# Reading the interface between a minibinder and a YCII-related protein

The starting design was an 85-residue minibinder, modelled with its second and fourth helices lying against a YCII-related domain-containing protein from Actinomycetes.

Target sequence, possibly one domain of the full protein: MAIFAVEYNYVTDRDEEMAQVRPTHRAFNGELAEQGKLIAAGPYVGTHDALIVVRAESAEAALELLESDPFNQAGFIAKRTPRQWNPVIGQIEA

Starting binder sequence: SGDKKEEIQEFVVKVIKRLFKKSKKAQELYAKLLEKILSKVHDEEDIEKILEKAKKLANGTTIKLLLFLGFVYNLAEKAEEAANN

Modelled complex:
Amino acid sequence: MAIFAVEYNYVTDRDEEMAQVRPTHRAFNGELAEQGKLIAAGPYVGTHDALIVVRAESAEAALELLESDPFNQAGFIAKRTPRQWNPVIGQIEA
Amino acid sequence: SGDKKEEIQEFVVKVIKRLFKKSKKAQELYAKLLEKILSKVHDEEDIEKILEKAKKLANGTTIKLLLFLGFVYNLAEKAEEAANN
């Protein structure tokens, strides 16, 4: 099981709709965190981008895990970019 | 209120299945999410509001379903805060 940093690049013209769906997005993230599959999630401050850090077998599996994200299902994400991340220092274990 | 929660769950699951018919994973995830957040709502007036909103989803879009789930989630959060005071 590896760790993947998945960057979301949101559309920039649907902020109000995103704010309305955000509670469901948070509930989805919370469910994955309870399952031990999501390590951390949050926006890049002052941007229309976010980082979602998950445990998955591959980049493809990470994207599949996040396919049901309400923000993805609503069409708010212009691009999702997974990169394998190896935390060698700190309190996160791969 | 248990009967109303079952009615909400059954109705909204039909909507989830319609909207996500190509993805069993999405169907299972959203149905489980609804069950979990709905179980935390105890106020009968809130349950009635949820039922009323659920019935309006019959021909609703994915966005409307996601807004509905957010509404239930916010009520569940409110209920947990009150219980912890």

Every structure here was predicted, and every binding outcome was computed from those models rather than measured.

Binder helix 2 ran past target S68, with lysines reaching to target E31, E34 and E64. Helix 4 covered the target helix from Q20 to A27 and also met target P70, Q73, A74 and F76. Each round made one edit to the best design so far, which I call the reference. Residues belong to the binder unless marked as the target's.

## Helix 4 over target P23 and T24

Round 1 tried Y73H, at a tyrosine that rested against target P23 and A27. When this edit was introduced, the predicted complex was about as tight as before. Histidine kept both partners, which suggests that a smaller ring could cover this patch. The starting design stayed the reference.

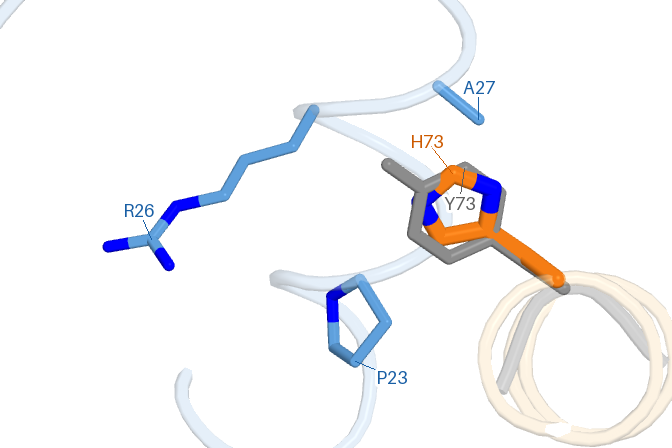
Y73H beside target P23, R26 and A27, with the old side chain in gray, the new one in orange and the target's residues in blue. Dashes in these pictures mark polar contacts in a single prediction; the text counts only contacts that most of the models share.

Round 2 made G70I, where the glycine backbone hydrogen-bonded to target T24. This variant's predicted binding was far weaker than the reference's. The binder could not be placed reliably, so there were no new contacts to read. My inference is that the two helices approached too closely here to admit a branched side chain.

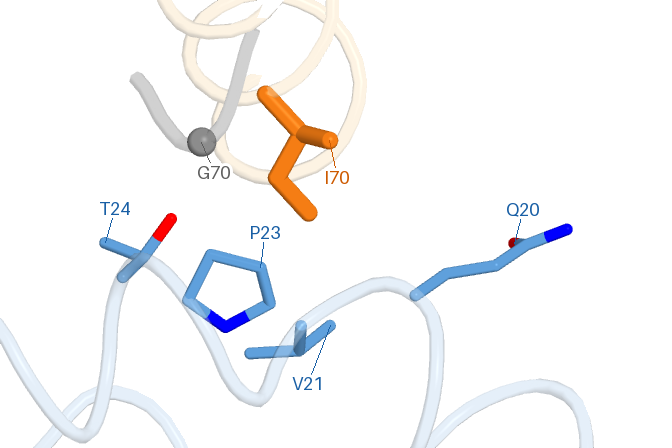
G70I with target Q20, V21, P23 and T24.

## Helix 2 around target E64 and S68

Round 3 brought K25H, at a lysine that formed a salt bridge with target E64. My read on the prediction: probably no real difference in affinity. Histidine only grazed target S68, so the salt bridge had apparently been worth little, as is common for charge pairs exposed to water. K25 stayed.

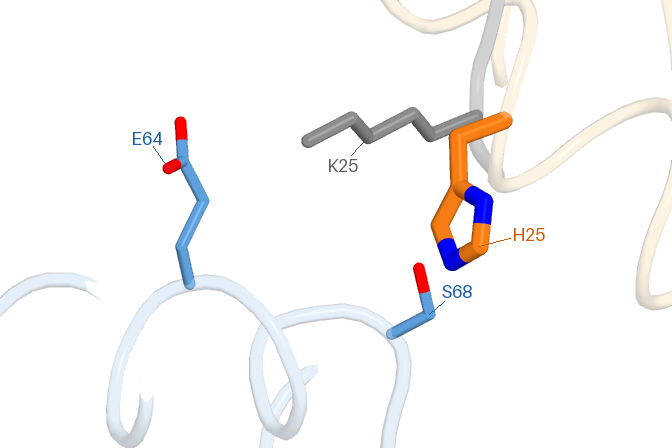
K25H with target E64 and S68.

Round 4 tested Y30V. The tyrosine hydrogen-bonded to the backbone of target S68 and lay against target S68 and P70. With valine in place, the binder fell far short of the reference in predicted binding. No dependable bound arrangement emerged. Valine has neither the reach nor a side-chain hydrogen-bond donor, and either lack could have mattered.

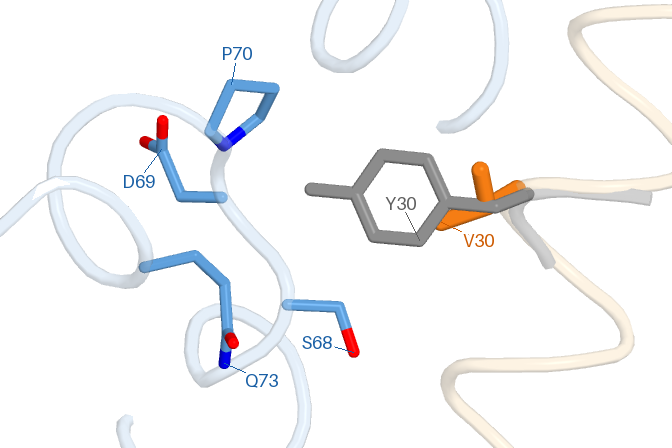
Y30V with target S68, D69, P70 and Q73.

Round 5 tried L29Q, at a leucine touching target F28 and S68. When glutamine was introduced, the modelled complex was tighter, and this design became the reference. Q29 hydrogen-bonded to target S68, while K32 lost its salt bridge to target E31. An amide probably suited the polar serine better than a hydrocarbon did, enough to outweigh the lost contacts.

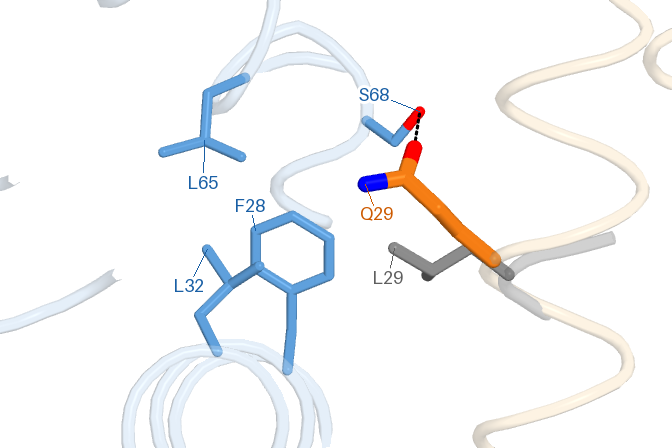
L29Q with target F28, L32, L65 and S68.

## Helix 4 near target V21 and P23

Round 6 made L66G. The leucine sat among target V21, P70 and A74, with its backbone hydrogen-bonded to target T24. The glycine variant's computed binding was much weaker than the reference's, and its position on the target was uncertain. Removing the side chain likely emptied a hydrophobic patch, and glycine may also have loosened the helix.

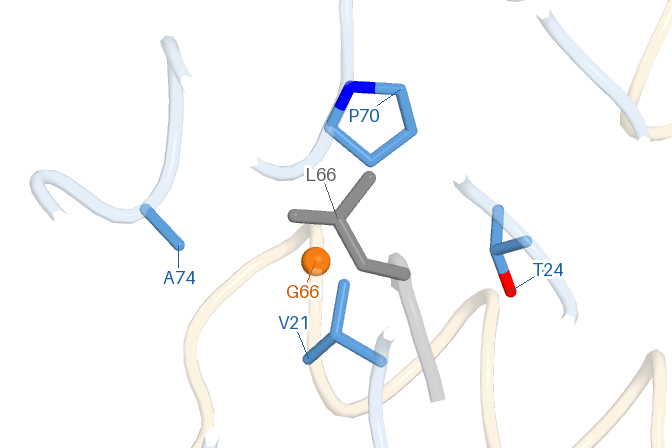
L66G with target V21, T24, P70 and A74.

Round 7 tested N74M, at an asparagine that leaned on target P23. Going by the model, I'd say affinity probably did not change. Methionine met the same proline, so a greasier side chain seemed to find nothing more to bury. The edit was not kept.

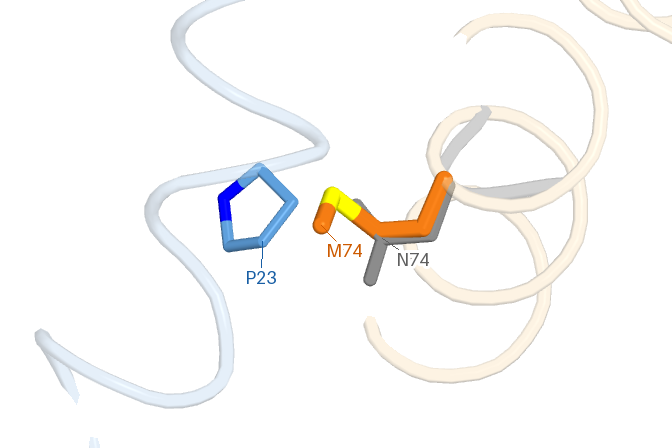
N74M beside target P23.

## Helix 2 along target E64 to P70

Round 8 brought A26I, where alanine made only glancing contact with target S68. With isoleucine in place, the binder was predicted to outperform the reference, and A26I was carried forward with L29Q. I26 rested against target E67, although Y30 lost its contact with target P70. The larger side chain probably filled a gap, since even glutamate offers nonpolar carbons to pack against.

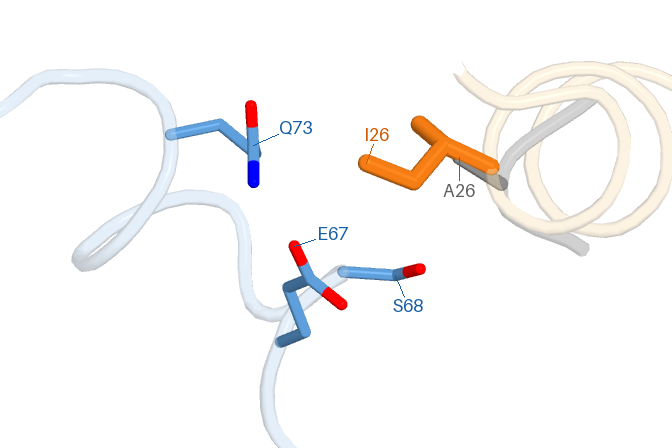
A26I with target E67, S68 and Q73.

Round 9 tried K25L. In the new reference, the lysine had both a salt bridge to target E64 and a hydrogen bond to its backbone. When leucine was introduced, predicted binding was essentially unchanged, so lysine stayed. L25 lay against target E64, while Q29 gained packing with target S68 and Y30 with target Q73. That packing may have offset the lost polar bonds.

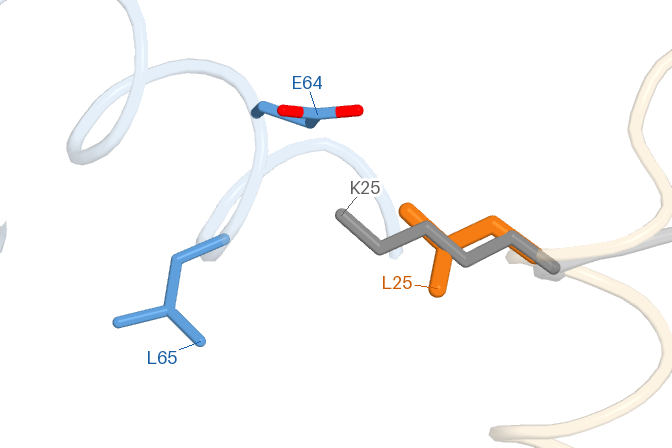
K25L with target E64 and L65.

Round 10 put K25H into this background, replacing the same lysine and its bonds to target E64. This variant's computed binding was on par with the reference's, and it was set aside. Histidine touched target E64 and kept the bond to its backbone. Q29 and Y30 gained the same packing as in round 9, while K36 lost its salt bridge to target E31 and N74 left target P23. A positive charge at position 25 looked optional.

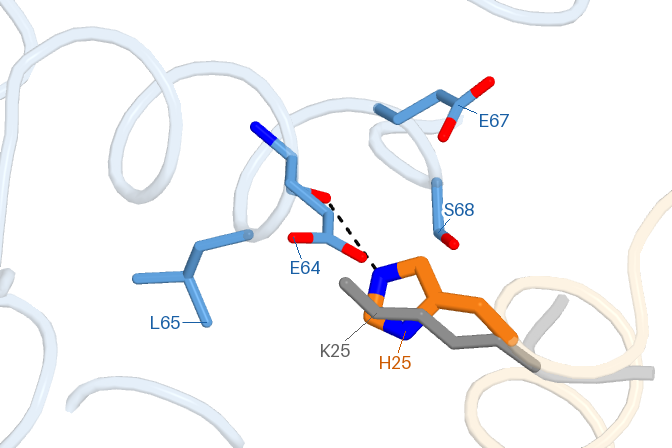
K25H with target E64, L65, E67 and S68.

Round 11 made I26H, at the isoleucine resting on target E67. My read on the model: probably a loss in affinity, so I26 stayed. Histidine touched target E67, S68 and Q73 and hydrogen-bonded to the latter two, while K25, Q29 and Y30 all gained packing. These contacts did not explain the drop. Possibly the new bonds failed to repay the cost of stripping water from a polar ring.

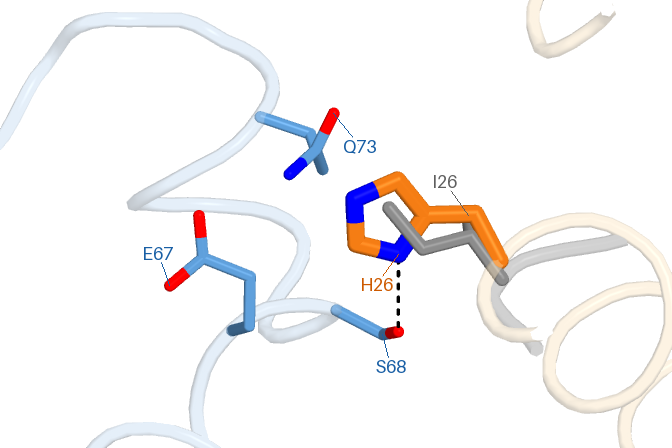
I26H with target E67, S68 and Q73.

Round 12 tested Y30L, with the tyrosine still lying against target S68 and bonded to its backbone. With leucine in place, the binder's predicted affinity fell far below the reference's. L30 only brushed target S68, the hydrogen bond was gone, and K36 lost its salt bridge to target E31. Extra packing from K25, I26 and Q29 did not compensate, which suggests that hydrophobic bulk alone was not enough at position 30.

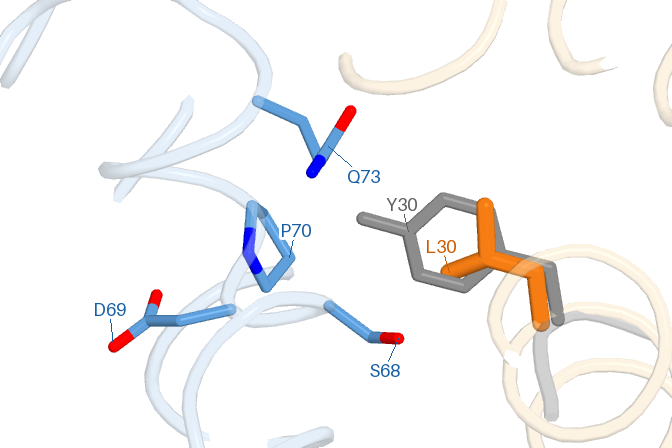
Y30L with target S68, D69, P70 and Q73.

## Target P23 and the patch around Q73

Round 13 revisited N74M, now alongside I26, with the asparagine again touching target P23. When methionine was introduced, the modelled complex was about as tight as the reference, which stood. M74 kept the proline contact, and Y30 picked up target Q73. Ties in two backgrounds suggested that this spot did not depend on the amide.

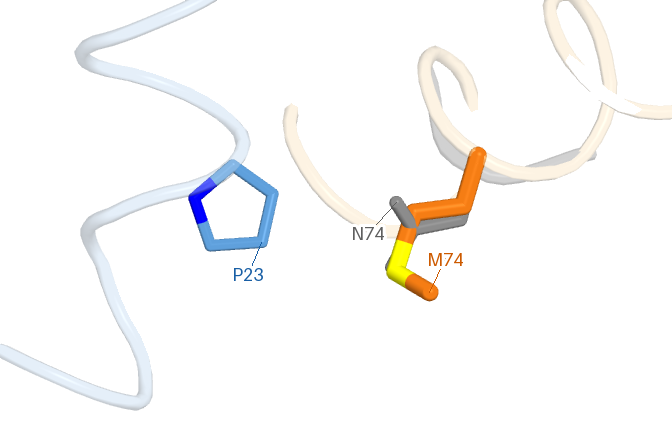
N74M with target P23.

Round 14 tried L66M, at the leucine nestled among target V21, P70 and A74. This variant's expected binding was level with the reference's, so leucine remained. Methionine kept target V21 and P70 and the backbone bond to target T24. Neither it nor I63 reached target A74, and L67 lost target V21, while Y30 regained target P70. A flexible hydrophobe of similar size could apparently do much the same job.

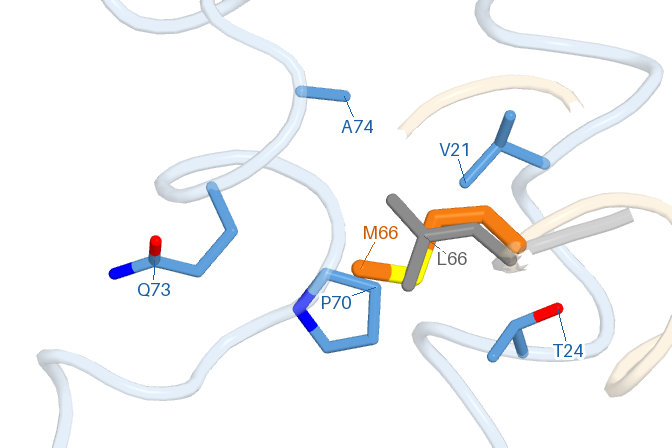
L66M with target V21, T24, P70, Q73 and A74.

Round 15 made T62Y, at a threonine that by then only skimmed target Q73. I read this prediction as a probable large loss in affinity. Tyrosine settled against target Q73, and binder Y73 gained a contact with target R26, so the contacts offered no explanation. The big ring may have been awkward to accommodate, but that is a guess.

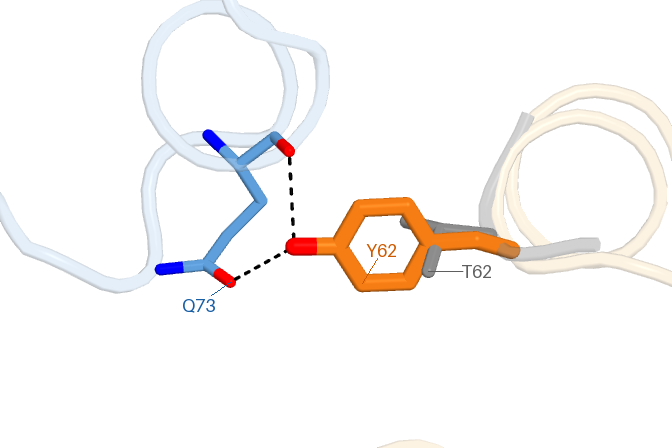
T62Y beside target Q73.

Round 16 brought Y30W, at the tyrosine that touched target S68 and bonded to its backbone. With tryptophan in place, the binder was predicted to underperform the reference. W30 kept both interactions and reached target Q73; I26 gained target S68 and Q73, and L67 lost target V21. The drop was smaller than with valine or leucine, consistent with a need for an aromatic hydrogen-bond donor. The contacts left it unclear why tyrosine did better.

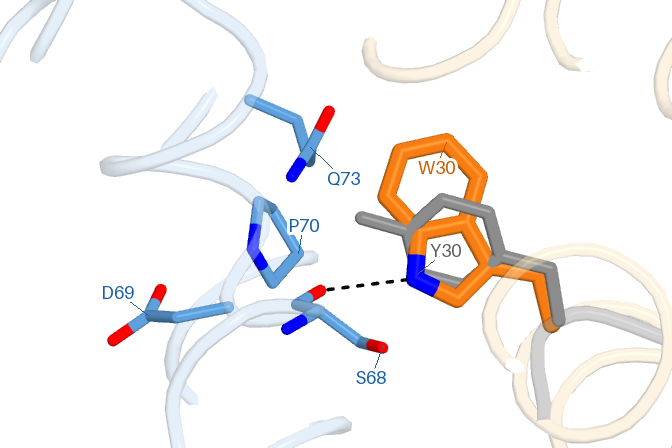
Y30W with target S68, D69, P70 and Q73.

## Helix 4 against target Q20, T24 and Q73

Round 17 tested L69N, at a leucine lying on target T24. When asparagine was introduced, the predicted complex was far weaker. N69 still touched target T24, but L67 lost target V21 and N74 lost target P23. Asparagine is polar and a poorer helix former than leucine, so it may have both weakened the nonpolar contact and unsettled helix 4.

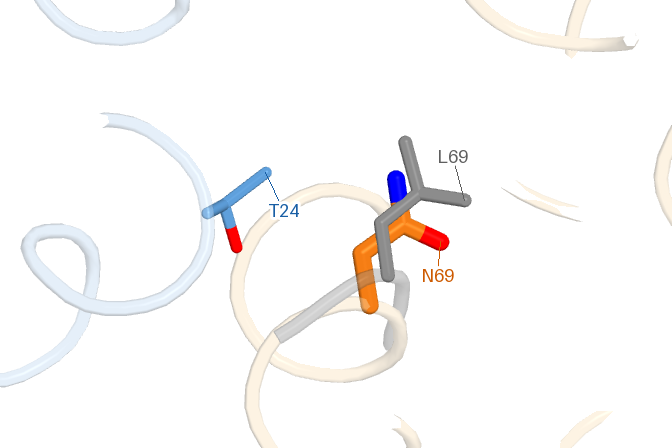
L69N beside target T24.

Round 18 tried L67I, where leucine contacted target Q20 and V21. This variant's computed binding was stronger, and it took over as the reference. I67 touched only target Q20, while Y30 gained packing with target Q73 and K36 with target E31. Since the gains appeared on helix 2, the altered branching may have let the whole binder seat better.

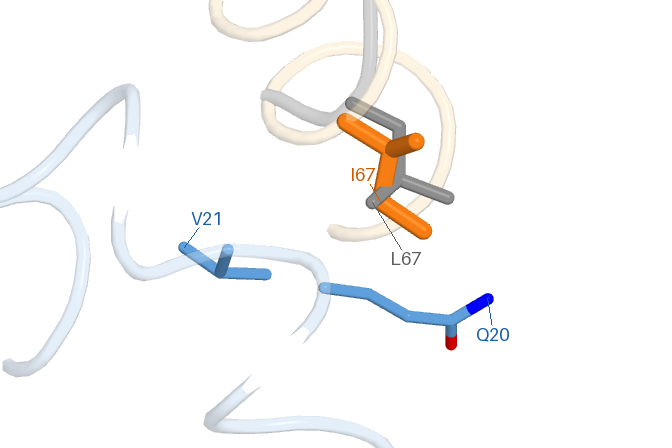
L67I with target Q20 and V21.

Round 19 made T62V, at the threonine in marginal contact with target Q73. My read on the prediction: probably no real change in affinity, so T62 stayed. Valine likewise only grazed target Q73. It has nearly threonine's shape without the hydroxyl, so, taken with T62Y, size seemed to matter more than polarity here.

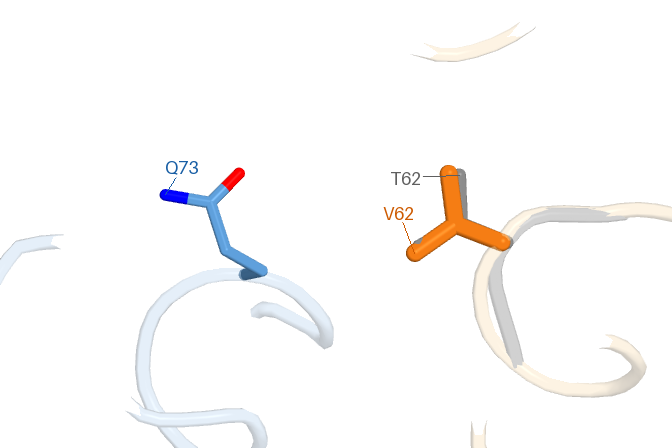
T62V with target Q73.

## The whole interface

The best design overall came from round 18 and carried A26I, L29Q and L67I. Its predicted binding was far better than the start's, and its interface was modelled with confidence.

Final binder sequence: SGDKKEEIQEFVVKVIKRLFKKSKKIQEQYAKLLEKILSKVHDEEDIEKILEKAKKLANGTTIKLLIFLGFVYNLAEKAEEAANN

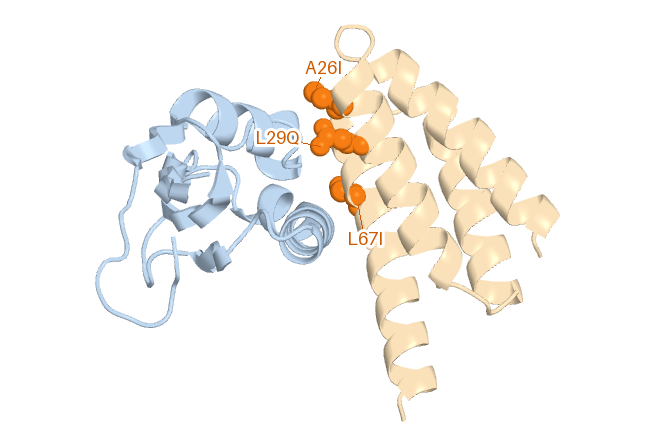
The final complex, with the target in pale blue, the binder in pale orange and the side chains that differ from the start as orange spheres.

On helix 2, the predictions favored hydrogen bonds to target S68, from glutamine at position 29 and tyrosine at 30, together with isoleucine at 26 against target E67. Tyrosine was hard to replace: tryptophan cost predicted affinity, and valine or leucine cost much more. Histidine at 26 was also one to avoid, despite its extra contacts.

On helix 4, they favored a medium-sized hydrophobe, leucine or methionine, at position 66 between target V21 and P70. They also favored isoleucine at 67 against target Q20, and leucine at 69 and glycine at 70 against target T24. Position 62 did best with something small, either threonine or valine. The choices to avoid were a large ring at 62, no side chain at 66, a short polar one at 69 and bulk at 70.

Positions 25, 73 and 74 tolerated the replacements tried and gained nothing from them. Overall, the models favored a binder that offered hydrogen-bond partners to the target's S68 loop and laid a close-fitting, mostly nonpolar helix face across target V21 and T24.